User: I want to learn what a nanobody needs in order to hold one particular face of excisionase, a small protein that helps mobile DNA leave a chromosome. What makes this face chemically awkward?

Model: It mixes two demands. Greasy and aromatic side chains sit close to several acidic ones, on the end of a helix and the loop that follows. A binder has to cover the first group without burying stray charge, and answer the second with positive charge in the right places.

User: Here are the two chains I am starting from, each numbered straight along from its first residue.
Target, excisionase: MKVTNDQLEKIARLIVGIAAVPEFSNKKIPTSLVAKIYGKSESWVRNGIIEGWLPIGHGTCSENRRNVYVSPKKLWEDTGYVWQGVVDM
Starting nanobody: QVQLVESGGGLVRPGGSLRLSCAASGSISSIFLMGWYRQAPGKQRELVARISILGRTHYADSVKGRFTISRDNAKNAVYLQMNSLKPEDTAVYYCNARENSGTLRFYWGQGTQVTVSS

Here is the predicted structure of the unmutated complex.
């Protein structure tokens, strides 16, 4: 039984991708945690995400006004922080 | 207990260069972000450059193209190469490290003075 070179490369890329990207919690990342990670205010975080100069998430429409979603993967890519769902600040 | 030890500050003429070094010591489990901040007299401390454990860098607009941050993950060390120095770069430069061992912790160095003057 013989695996083609294309198949082997595809499998290797998948294995490396899985090993390189950590598992993240599906809990919402609090903006207070993000602010602490950057050493900034929560307003700075919200404004940066909404205005596009902090590309770790996007604004959301909600009754709580100026809410943001923060992507765990983008946060990790930008800062190295791995979101695991525990906040002890 | 992480201790950050800075070195490399000093007095230099405009257009000169300095290299700052910072090494983390003590019991360190996972430092994910290291960087340099500076504070000039009468001003707030500001980010100069940061580098993540993945190698992602960010620079303040005022230093882009002149300063380069680098990191040695094996040593938990961070370096700042400062070229084309200007009088407005005069400040105390602080090393910062951020660790997540279940609790997000911040560590600051004592600061090293950089003075750019003719």
């Amino acid at each position: 039984m013989k695996v083609t070179n294309d198949q082997l490369e595809k499998i290797a890329r998948l294995i490396v991708g899985i090993a390189a990207v950590p598992e993240f919690s599906n809990k919402k990342i609090p903006t207070s945690l993000v602010a602490k990670i950057y050493g900034k205010s929560e307003s700075w975080v919200r404004n940066g995400i909404i205005e596009g100069w902090l590309p770790i998430g996007h604004g959301t429409c909600s009754e709580n006004r100026r809410n943001v979603y923060v992507s765990p993967k983008k946060l990790w890519e930008d800062t190295g922080y791995v979101w695991q769902g525990v906040v002890d600040m | 207990q992480v201790q950050l030890v800075e070195s490399g500050g000093g007095l230099v003429r405009p257009g000169g260069s300095l290299r700052l070094s910072c090494a983390a010591s003590g019991s360190i489990s996972s430092i994910f972000l290291m960087g340099w901040y500076r504070q000039a007299p009468g001003k707030q401390r500001e980010l100069v450059a940061r580098i993540s454990i993945l190698g992602r860098t960010h620079y303040a607009d005022s230093v882009k193209g002149r300063f380069t941050i680098s990191r040695d993950n094996a040593k938990n060390a961070v370096y700042l190469q400062m070229n084309s120095l200007k009088p407005e770069d005069t400040a105390v430069y602080y090393c910062n490290a951020r660790e997540n061992s279940g609790t997000l912790r911040f560590y600051w160095g004592q600061g090293t003075q950089v003075t750019v003057s003719s």
How does the nanobody sit, and how far can I trust the picture?

Model: Every structure and every ranking here is a model's opinion of the interface; none comes from a lab. In the modelled complex, Phe32 in CDR1 covers the target's Ile37, Gly80 and Tyr81, while Leu33 rests on Thr79. In CDR2, Ser52 also meets Thr79, Leu54 lies against Trp76, and Arg50 and Arg56 form salt bridges with Asp78. In CDR3, Arg98 and Leu104 reach Ile37, Asn100 meets Tyr81 and Thr103 meets Asp88. This design is the first reference.

User: Take S52L in CDR2 first. What happens to that mutant?

Model: It shows a large predicted loss, so the reference stays. Ser52 sits snugly against the target's Thr79; with Leu52 the model cannot settle on a reliable placement of the nanobody. Leucine is bulkier and greasier than serine, and probably too big for this spot.

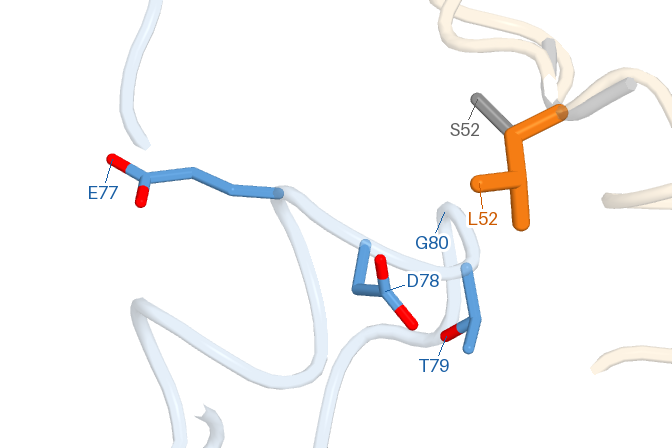
S52L, with the old side chain in gray, the new one in orange and the target's Glu77, Asp78, Thr79 and Gly80 in blue; the mutant is laid onto the earlier pose. Throughout, dashed lines are the polar contacts of just the one model drawn; the description keeps to bonds found in a majority of the models.

User: Now CDR1, with L33F. How does it compare?

Model: It is inferior by the score, and by a wide margin. Leu33 packs against the target's Thr79, whereas Phe33 leaves the model without a dependable pose. The likely problem is size, since an aromatic ring needs more room than leucine's side chain. Leu33 remains.

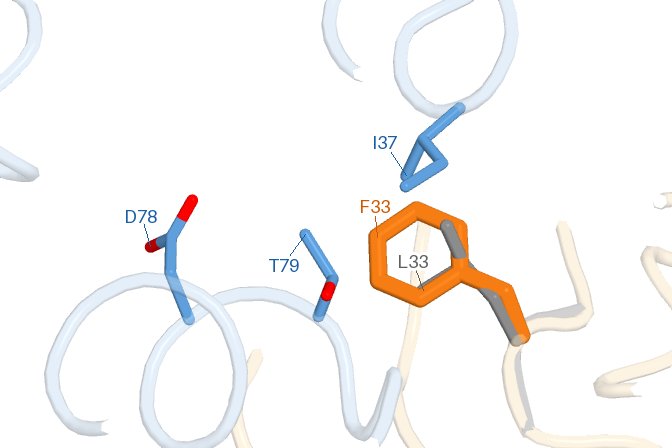
L33F beside the target's Ile37, Asp78 and Thr79, with the mutant laid onto the earlier pose.

User: And next door, F32H?

Model: A large predicted loss here too, and the swap is dropped. Phe32 covers Ile37, Gly80 and Tyr81 on the target; once it is His32, the predicted docking becomes uncertain. Histidine keeps a ring but is smaller and more polar, which plausibly suits this greasy contact less well.

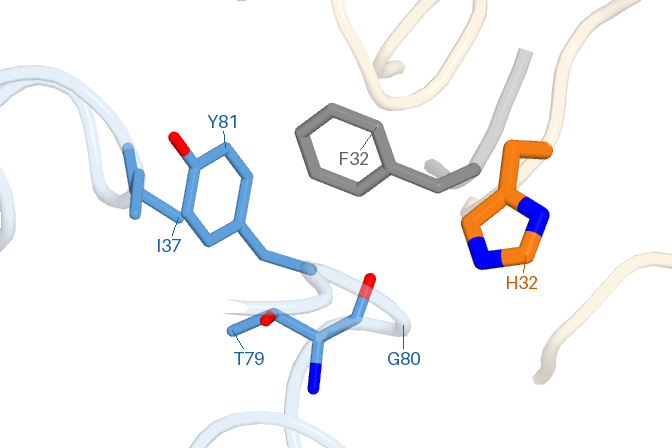
F32H, with the target's Ile37, Thr79, Gly80 and Tyr81.

User: The next mutant carries four swaps together: F32W in CDR1, and N100R, L104N and F106L in CDR3. What does the prediction say?

Model: The set is far inferior by the score, and the reference is unchanged. It alters the contacts of Phe32, of Asn100 with Tyr81, and of Leu104 with Lys36 and Ile37, along with a slight touch from Phe106 on those last two. No trustworthy pose replaces them. Putting polar asparagine where leucine meets Ile37 may hurt, but four swaps at once cannot show which one matters.

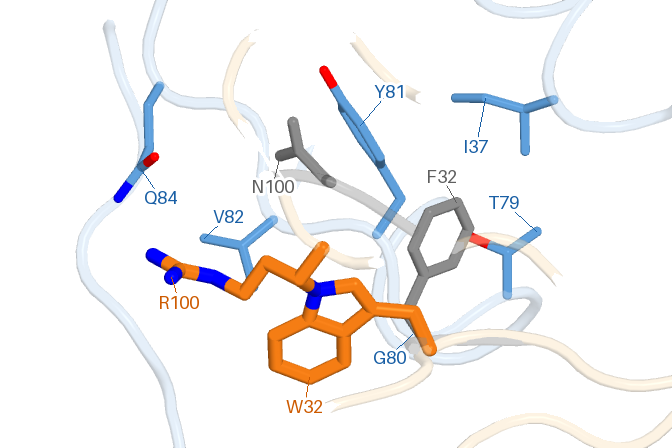
F32W and N100R from the four-swap mutant, near the target's Ile37, Thr79, Gly80, Tyr81, Val82 and Gln84, laid onto the earlier pose.

User: What about R56K, back in CDR2?

Model: This one is a predicted gain, so Lys56 joins the reference. Arg56 packs on the target's Asp78 and forms a salt bridge with it, and Lys56 does both as well. Keeping the positive charge explains why the contact survives. The listed contacts do not explain why lysine scores higher than arginine.

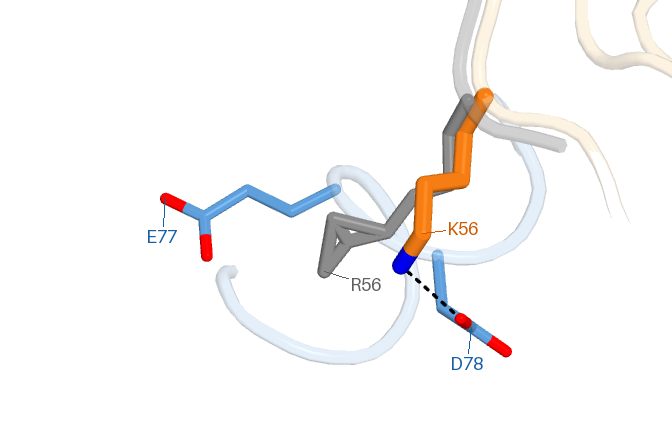
R56K, facing the target's Glu77 and Asp78.

User: With Lys56 in place, try L54K, two residues earlier in the loop.

Model: The mutant suffers a large predicted loss, and Leu54 stays. In the reference, Leu54 lies against the target's Trp76 and Glu77. With Lys54 the model loses confidence in where the nanobody goes. Glu77 might welcome a positive charge, but a likely cost is setting a charged chain where a greasy one covers tryptophan.

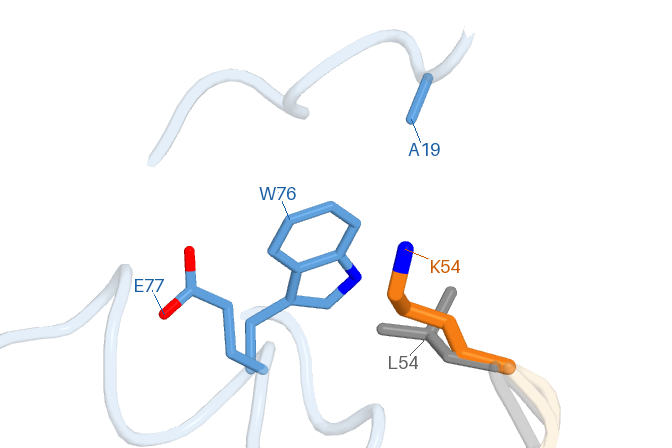
L54K near the target's Ala19, Trp76 and Glu77, with the mutant laid onto the earlier pose.

User: Another group of four: F32H in CDR1, R50K in CDR2, and R98F and F106L in CDR3. Where does that land?

Model: Far below the reference, which keeps all four of its residues. At stake are Phe32's greasy cover, Arg50's packing on Tyr38 and salt bridge with Asp78, Arg98's hydrogen bond to the backbone of Ile37, and Phe106's contact with Lys36. The model offers no firm pose in exchange. F32H is already costly alone in the earlier reference, so it may contribute here; the shares of the other three cannot be separated.

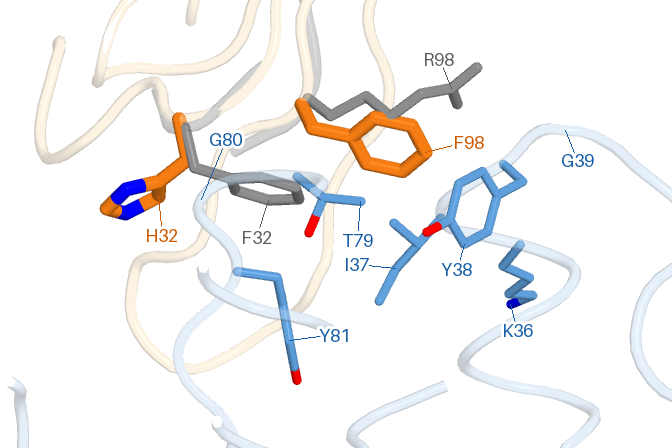
F32H and R98F from the four-swap mutant, around the target's Lys36, Ile37, Tyr38, Gly39, Thr79, Gly80 and Tyr81, laid onto the earlier pose.

User: Return to position 33, this time with L33Q.

Model: It is superior by the score, and Gln33 enters the reference beside Lys56. The contacts make this a puzzle. Gln33 only grazes the target's Thr79, Ser52 lets go of that same residue, and Arg50 loses both Tyr38 and Asp78. In return, Arg98 hydrogen-bonds to the backbone of Lys36, while Asn100 packs on Val82 and hydrogen-bonds to its backbone. Those CDR3 gains may help, though the contacts do not clearly account for the ranking.

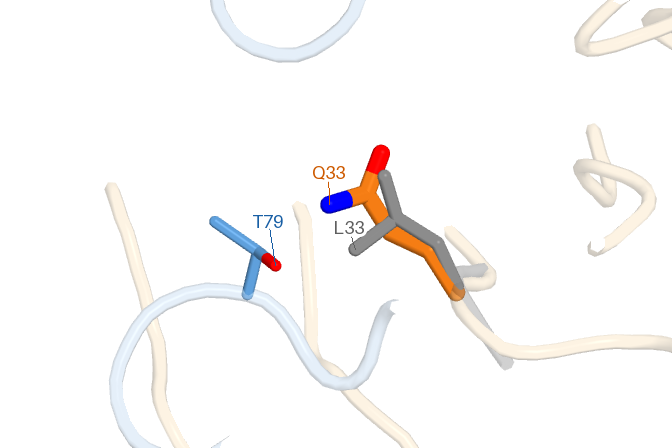
L33Q at the target's Thr79, with the old binder laid onto the new pose.

User: Asn100 now looks busier. What does N100S do?

Model: It brings a large predicted loss, and Asn100 is kept. That residue packs on the target's Tyr81 and Val82 and hydrogen-bonds to the backbone of Val82. With Ser100, the model has no clear idea of the binding pose. Serine is smaller and lacks asparagine's amide group, so it probably cannot fill both roles.

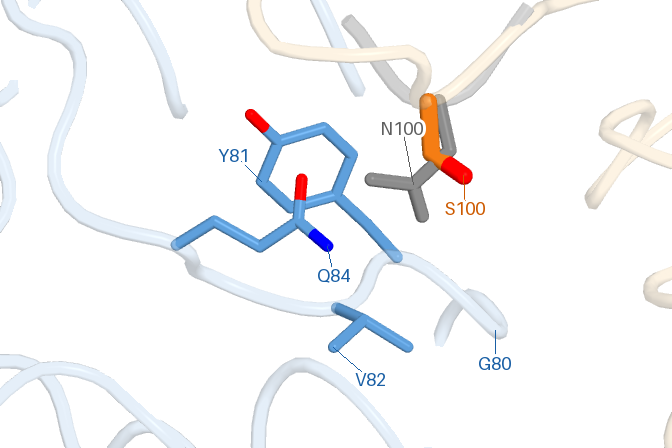
N100S, with the target's Gly80, Tyr81, Val82 and Gln84.

User: Then N100T, which is a little larger than serine?

Model: Threonine is also far inferior by the score, so the reference does not move. The same packing on Tyr81 and Val82 and the same hydrogen bond are at risk, and again no convincing pose emerges. The extra bulk over serine is not enough. Both replacements lack the amide, which points to that group as the useful feature.

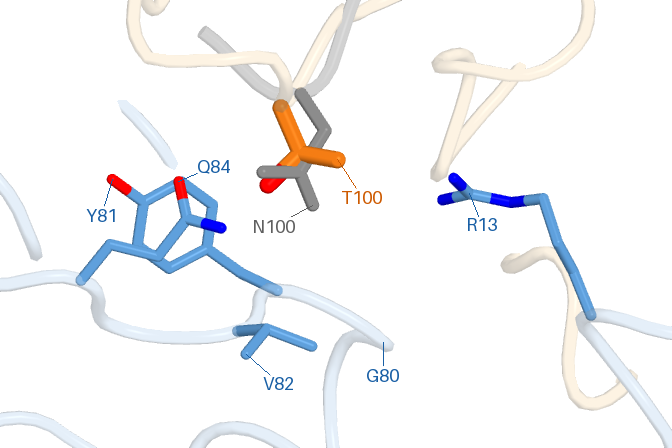
N100T, with the target's Arg13, Gly80, Tyr81, Val82 and Gln84.

User: Further along CDR3, consider T103G.

Model: A large predicted loss follows, and Thr103 stays. It packs on the target's Asp88, while Gly103 makes only faint contact with Val86 and Asp88. The whole pose shifts: Ser52 regains Thr79, but Asn100 loses its packing on Val82 and Ser101 loses its backbone hydrogen bond to Tyr81. Glycine has no side chain to pack and makes a loop more flexible, either of which could contribute.

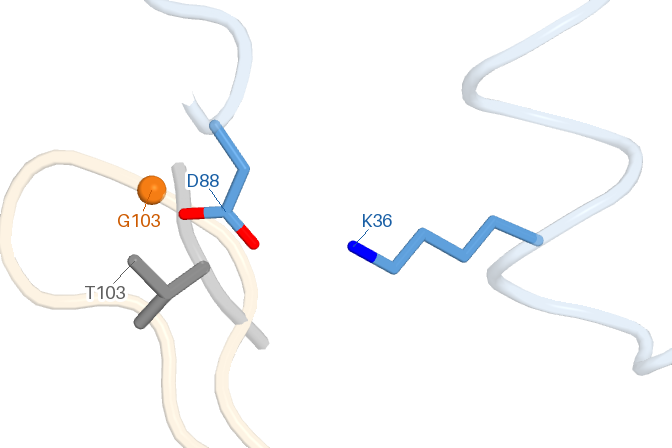
T103G, near the target's Lys36 and Asp88.

User: Ser101 uses its backbone, not its side chain. Does S101I matter?

Model: Yes: the mutant is far inferior by the score and is set aside. Ser101's backbone hydrogen bond to the target's Tyr81 disappears, Ile101 finds no lasting contact of its own, and Asn100 stops packing on Val82. A bulky, greasy side chain may disturb this part of the loop even though the side chain itself is not what touches the target.

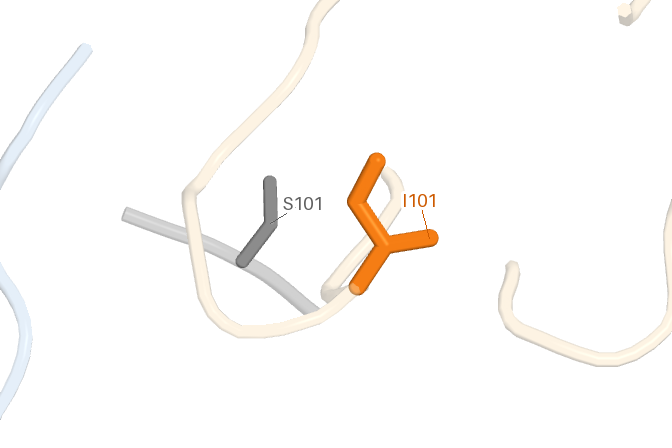
S101I in CDR3, where no target residue is close enough to be drawn.

User: Back to CDR2 for L54F, which keeps the position greasy.

Model: The predicted loss is large, and Leu54 holds its place. Phe54 still packs on the target's Trp76, but trades Glu77 for Gly80, and Ser52 gains contact with Thr79. On contacts alone this looks nearly even, so they do not explain the size of the drop. Phenylalanine's larger, rigid ring may simply fit less well than leucine.

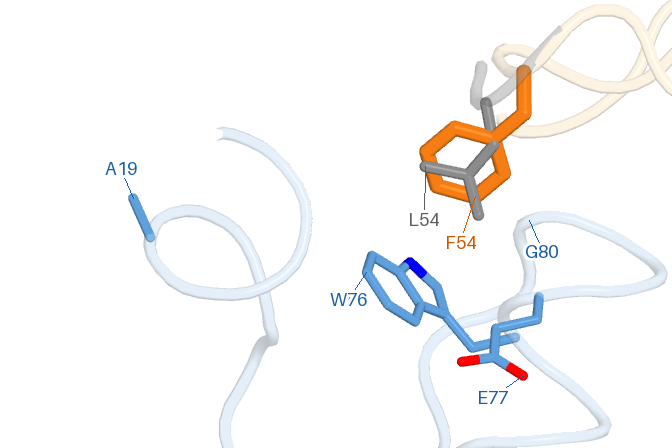
L54F, with the target's Ala19, Trp76, Glu77 and Gly80.

User: And I53M, the neighbouring residue?

Model: It makes no real difference by the score, so the reference keeps Ile53. That side chain only brushes the target's Gly80, and Met53 has no steady contact at all. Both are greasy and of similar size, and so little rests on this position that a near-neutral result is unsurprising.

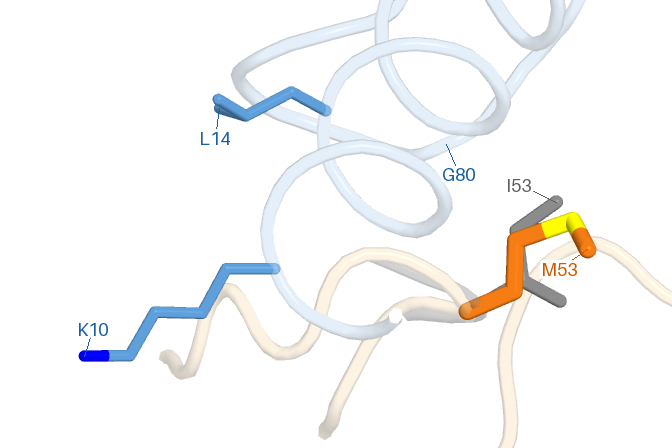
I53M, near the target's Lys10, Leu14 and Gly80.

User: What if the charge at position 56 is reversed, with K56E?

Model: That is a large predicted loss, and Lys56 remains. Lys56 packs on the target's Asp78 and holds a salt bridge with it. Glu56 would bring a negative charge to a negative partner, so repulsion is the natural inference, and the modelled pose is no longer reliable.

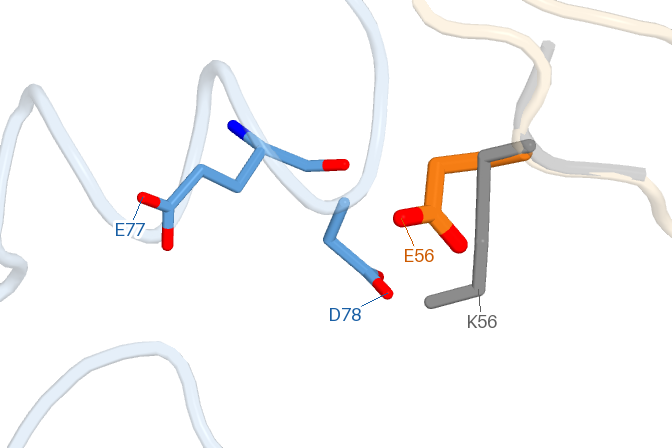
K56E, facing the target's Glu77 and Asp78, with the mutant laid onto the earlier pose.

User: Next is G102P, in the CDR3 loop.

Model: It is inferior by the score, a plain loss but not a drastic one. Gly102 pairs backbone to backbone with the target's Asp88. Pro102 packs on Val86 instead, Arg98 gains packing on Ile37, and Thr103 loses Asp88. Proline is much stiffer than glycine, which probably prevents the loop from keeping its earlier path. Gly102 stays.

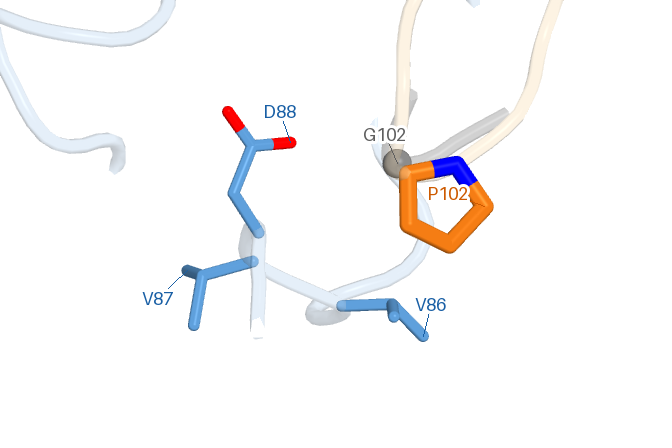
G102P, with the target's Val86, Val87 and Asp88.

User: Does S101L behave differently from the isoleucine version?

Model: Not by the score: this is again a large predicted loss, and Ser101 is retained. The backbone hydrogen bond to the target's Tyr81 is what the reference has here, and with Leu101 the model cannot commit to a pose. Leucine and isoleucine are both large and greasy, so the shared result fits a preference for something small or polar.

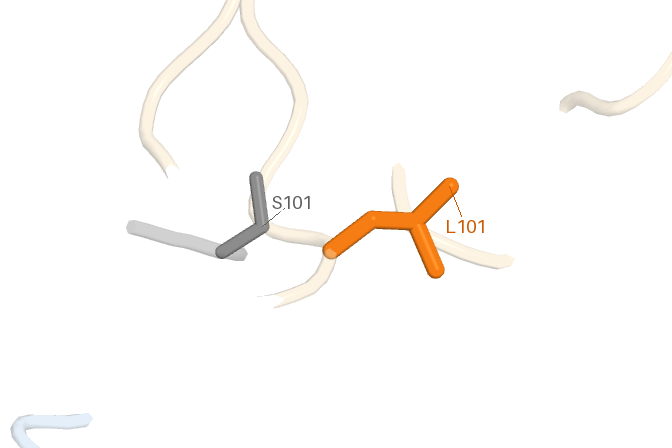
S101L in CDR3, where no target residue is close enough to be drawn.

User: Now four swaps together: Q33L in CDR1, G55D in CDR2, and R98K and E99T in CDR3.

Model: The combination is a predicted gain, and all four swaps enter the reference, which returns position 33 to leucine. Leu33 packs on the target's Thr79 again, as does Ser52, and Arg50 recovers Tyr38 and its salt bridge with Asp78. Lys98 packs on Ile37 in place of Arg98's hydrogen bonds to the backbone of Lys36 and Ile37. There are losses too: Asn100's packing on Val82, Leu104's on Lys36, and Ser101's backbone hydrogen bond to Tyr81. That last bond is therefore not essential in every context. Asp55 and Thr99 make no steady contact, and nothing here shows which swap earns the gain.

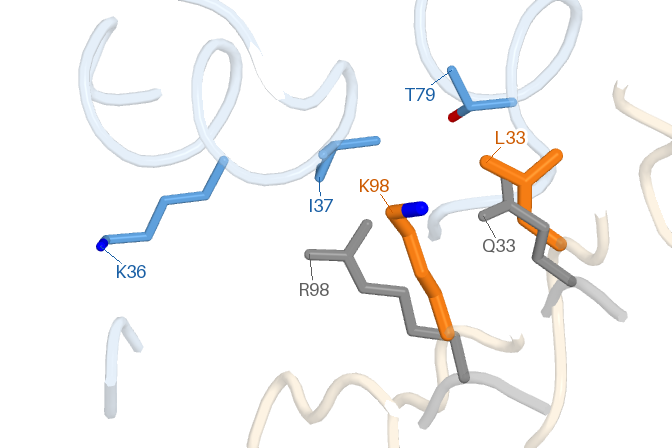
R98K and Q33L from the four-swap mutant, near the target's Lys36, Ile37 and Thr79.

User: F106L appears in two earlier groups. What does it do alone?

Model: It scores about level with the reference, so Phe106 stays. Phe106 packs on the target's Lys36, and Leu106 does the same. Leu104 also regains Lys36, and Arg105 forms a salt bridge with Asp88, yet these additions bring no clear benefit by the score. A greasy side chain of either shape seems to serve here.

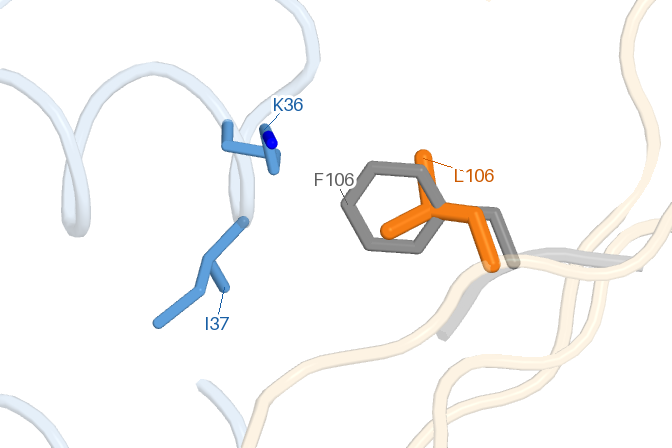
F106L, with the target's Lys36 and Ile37.

User: Which design stands highest overall, and how does it differ from the start?

Model: The best is the reference with R56K, G55D, R98K and E99T, and with leucine at position 33 as in the original. It is far superior to the start by the score, and the model is confident of its interface, though real binding remains untested.
Best design: QVQLVESGGGLVRPGGSLRLSCAASGSISSIFLMGWYRQAPGKQRELVARISILDKTHYADSVKGRFTISRDNAKNAVYLQMNSLKPEDTAVYYCNAKTNSGTLRFYWGQGTQVTVSS

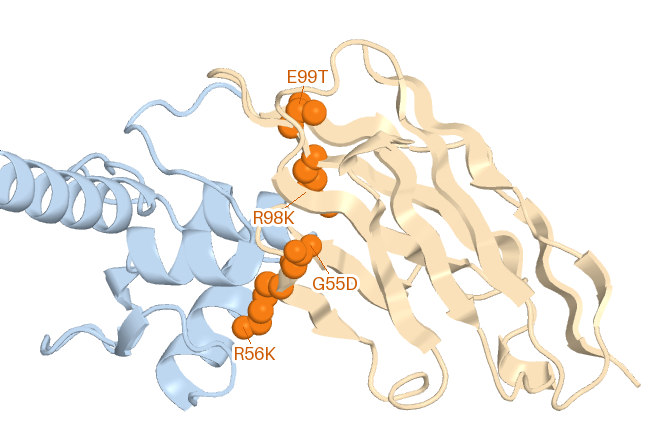
The whole final complex, with the target in pale blue, the binder in pale orange, and the side chains that differ from the start as orange spheres.

User: So what does this target want from a binder?

Model: The predictions favor greasy cover in the middle with positive charge beside it. Phe32 belongs over the target's Gly80 and Tyr81, and histidine is a poor substitute; tryptophan appears only in a group, so it stays unjudged. Leu54 suits Trp76 and Glu77, where both lysine and phenylalanine lose heavily. Position 33 accepts leucine or glutamine against Thr79, but not phenylalanine. Ser52, beside the same residue, should stay small.

Asp78 calls for positive charge. Lysine at position 56 is favored over arginine, and glutamate is to be avoided. Arg50 also pairs with Asp78 in the best model, and His58 hydrogen-bonds to it, but neither is tested alone.

In CDR3, Asn100 matters for Tyr81 and the backbone of Val82, and neither serine nor threonine replaces it. Ser101 should not become large and greasy, Gly102 should not become proline, and Thr103 is better than glycine beside Asp88. Position 106 takes phenylalanine or leucine against Lys36, and position 53 tolerates isoleucine or methionine. Lys98 against Ile37 is part of the best design, as are Asp55 and Thr99, but their separate contributions remain unknown.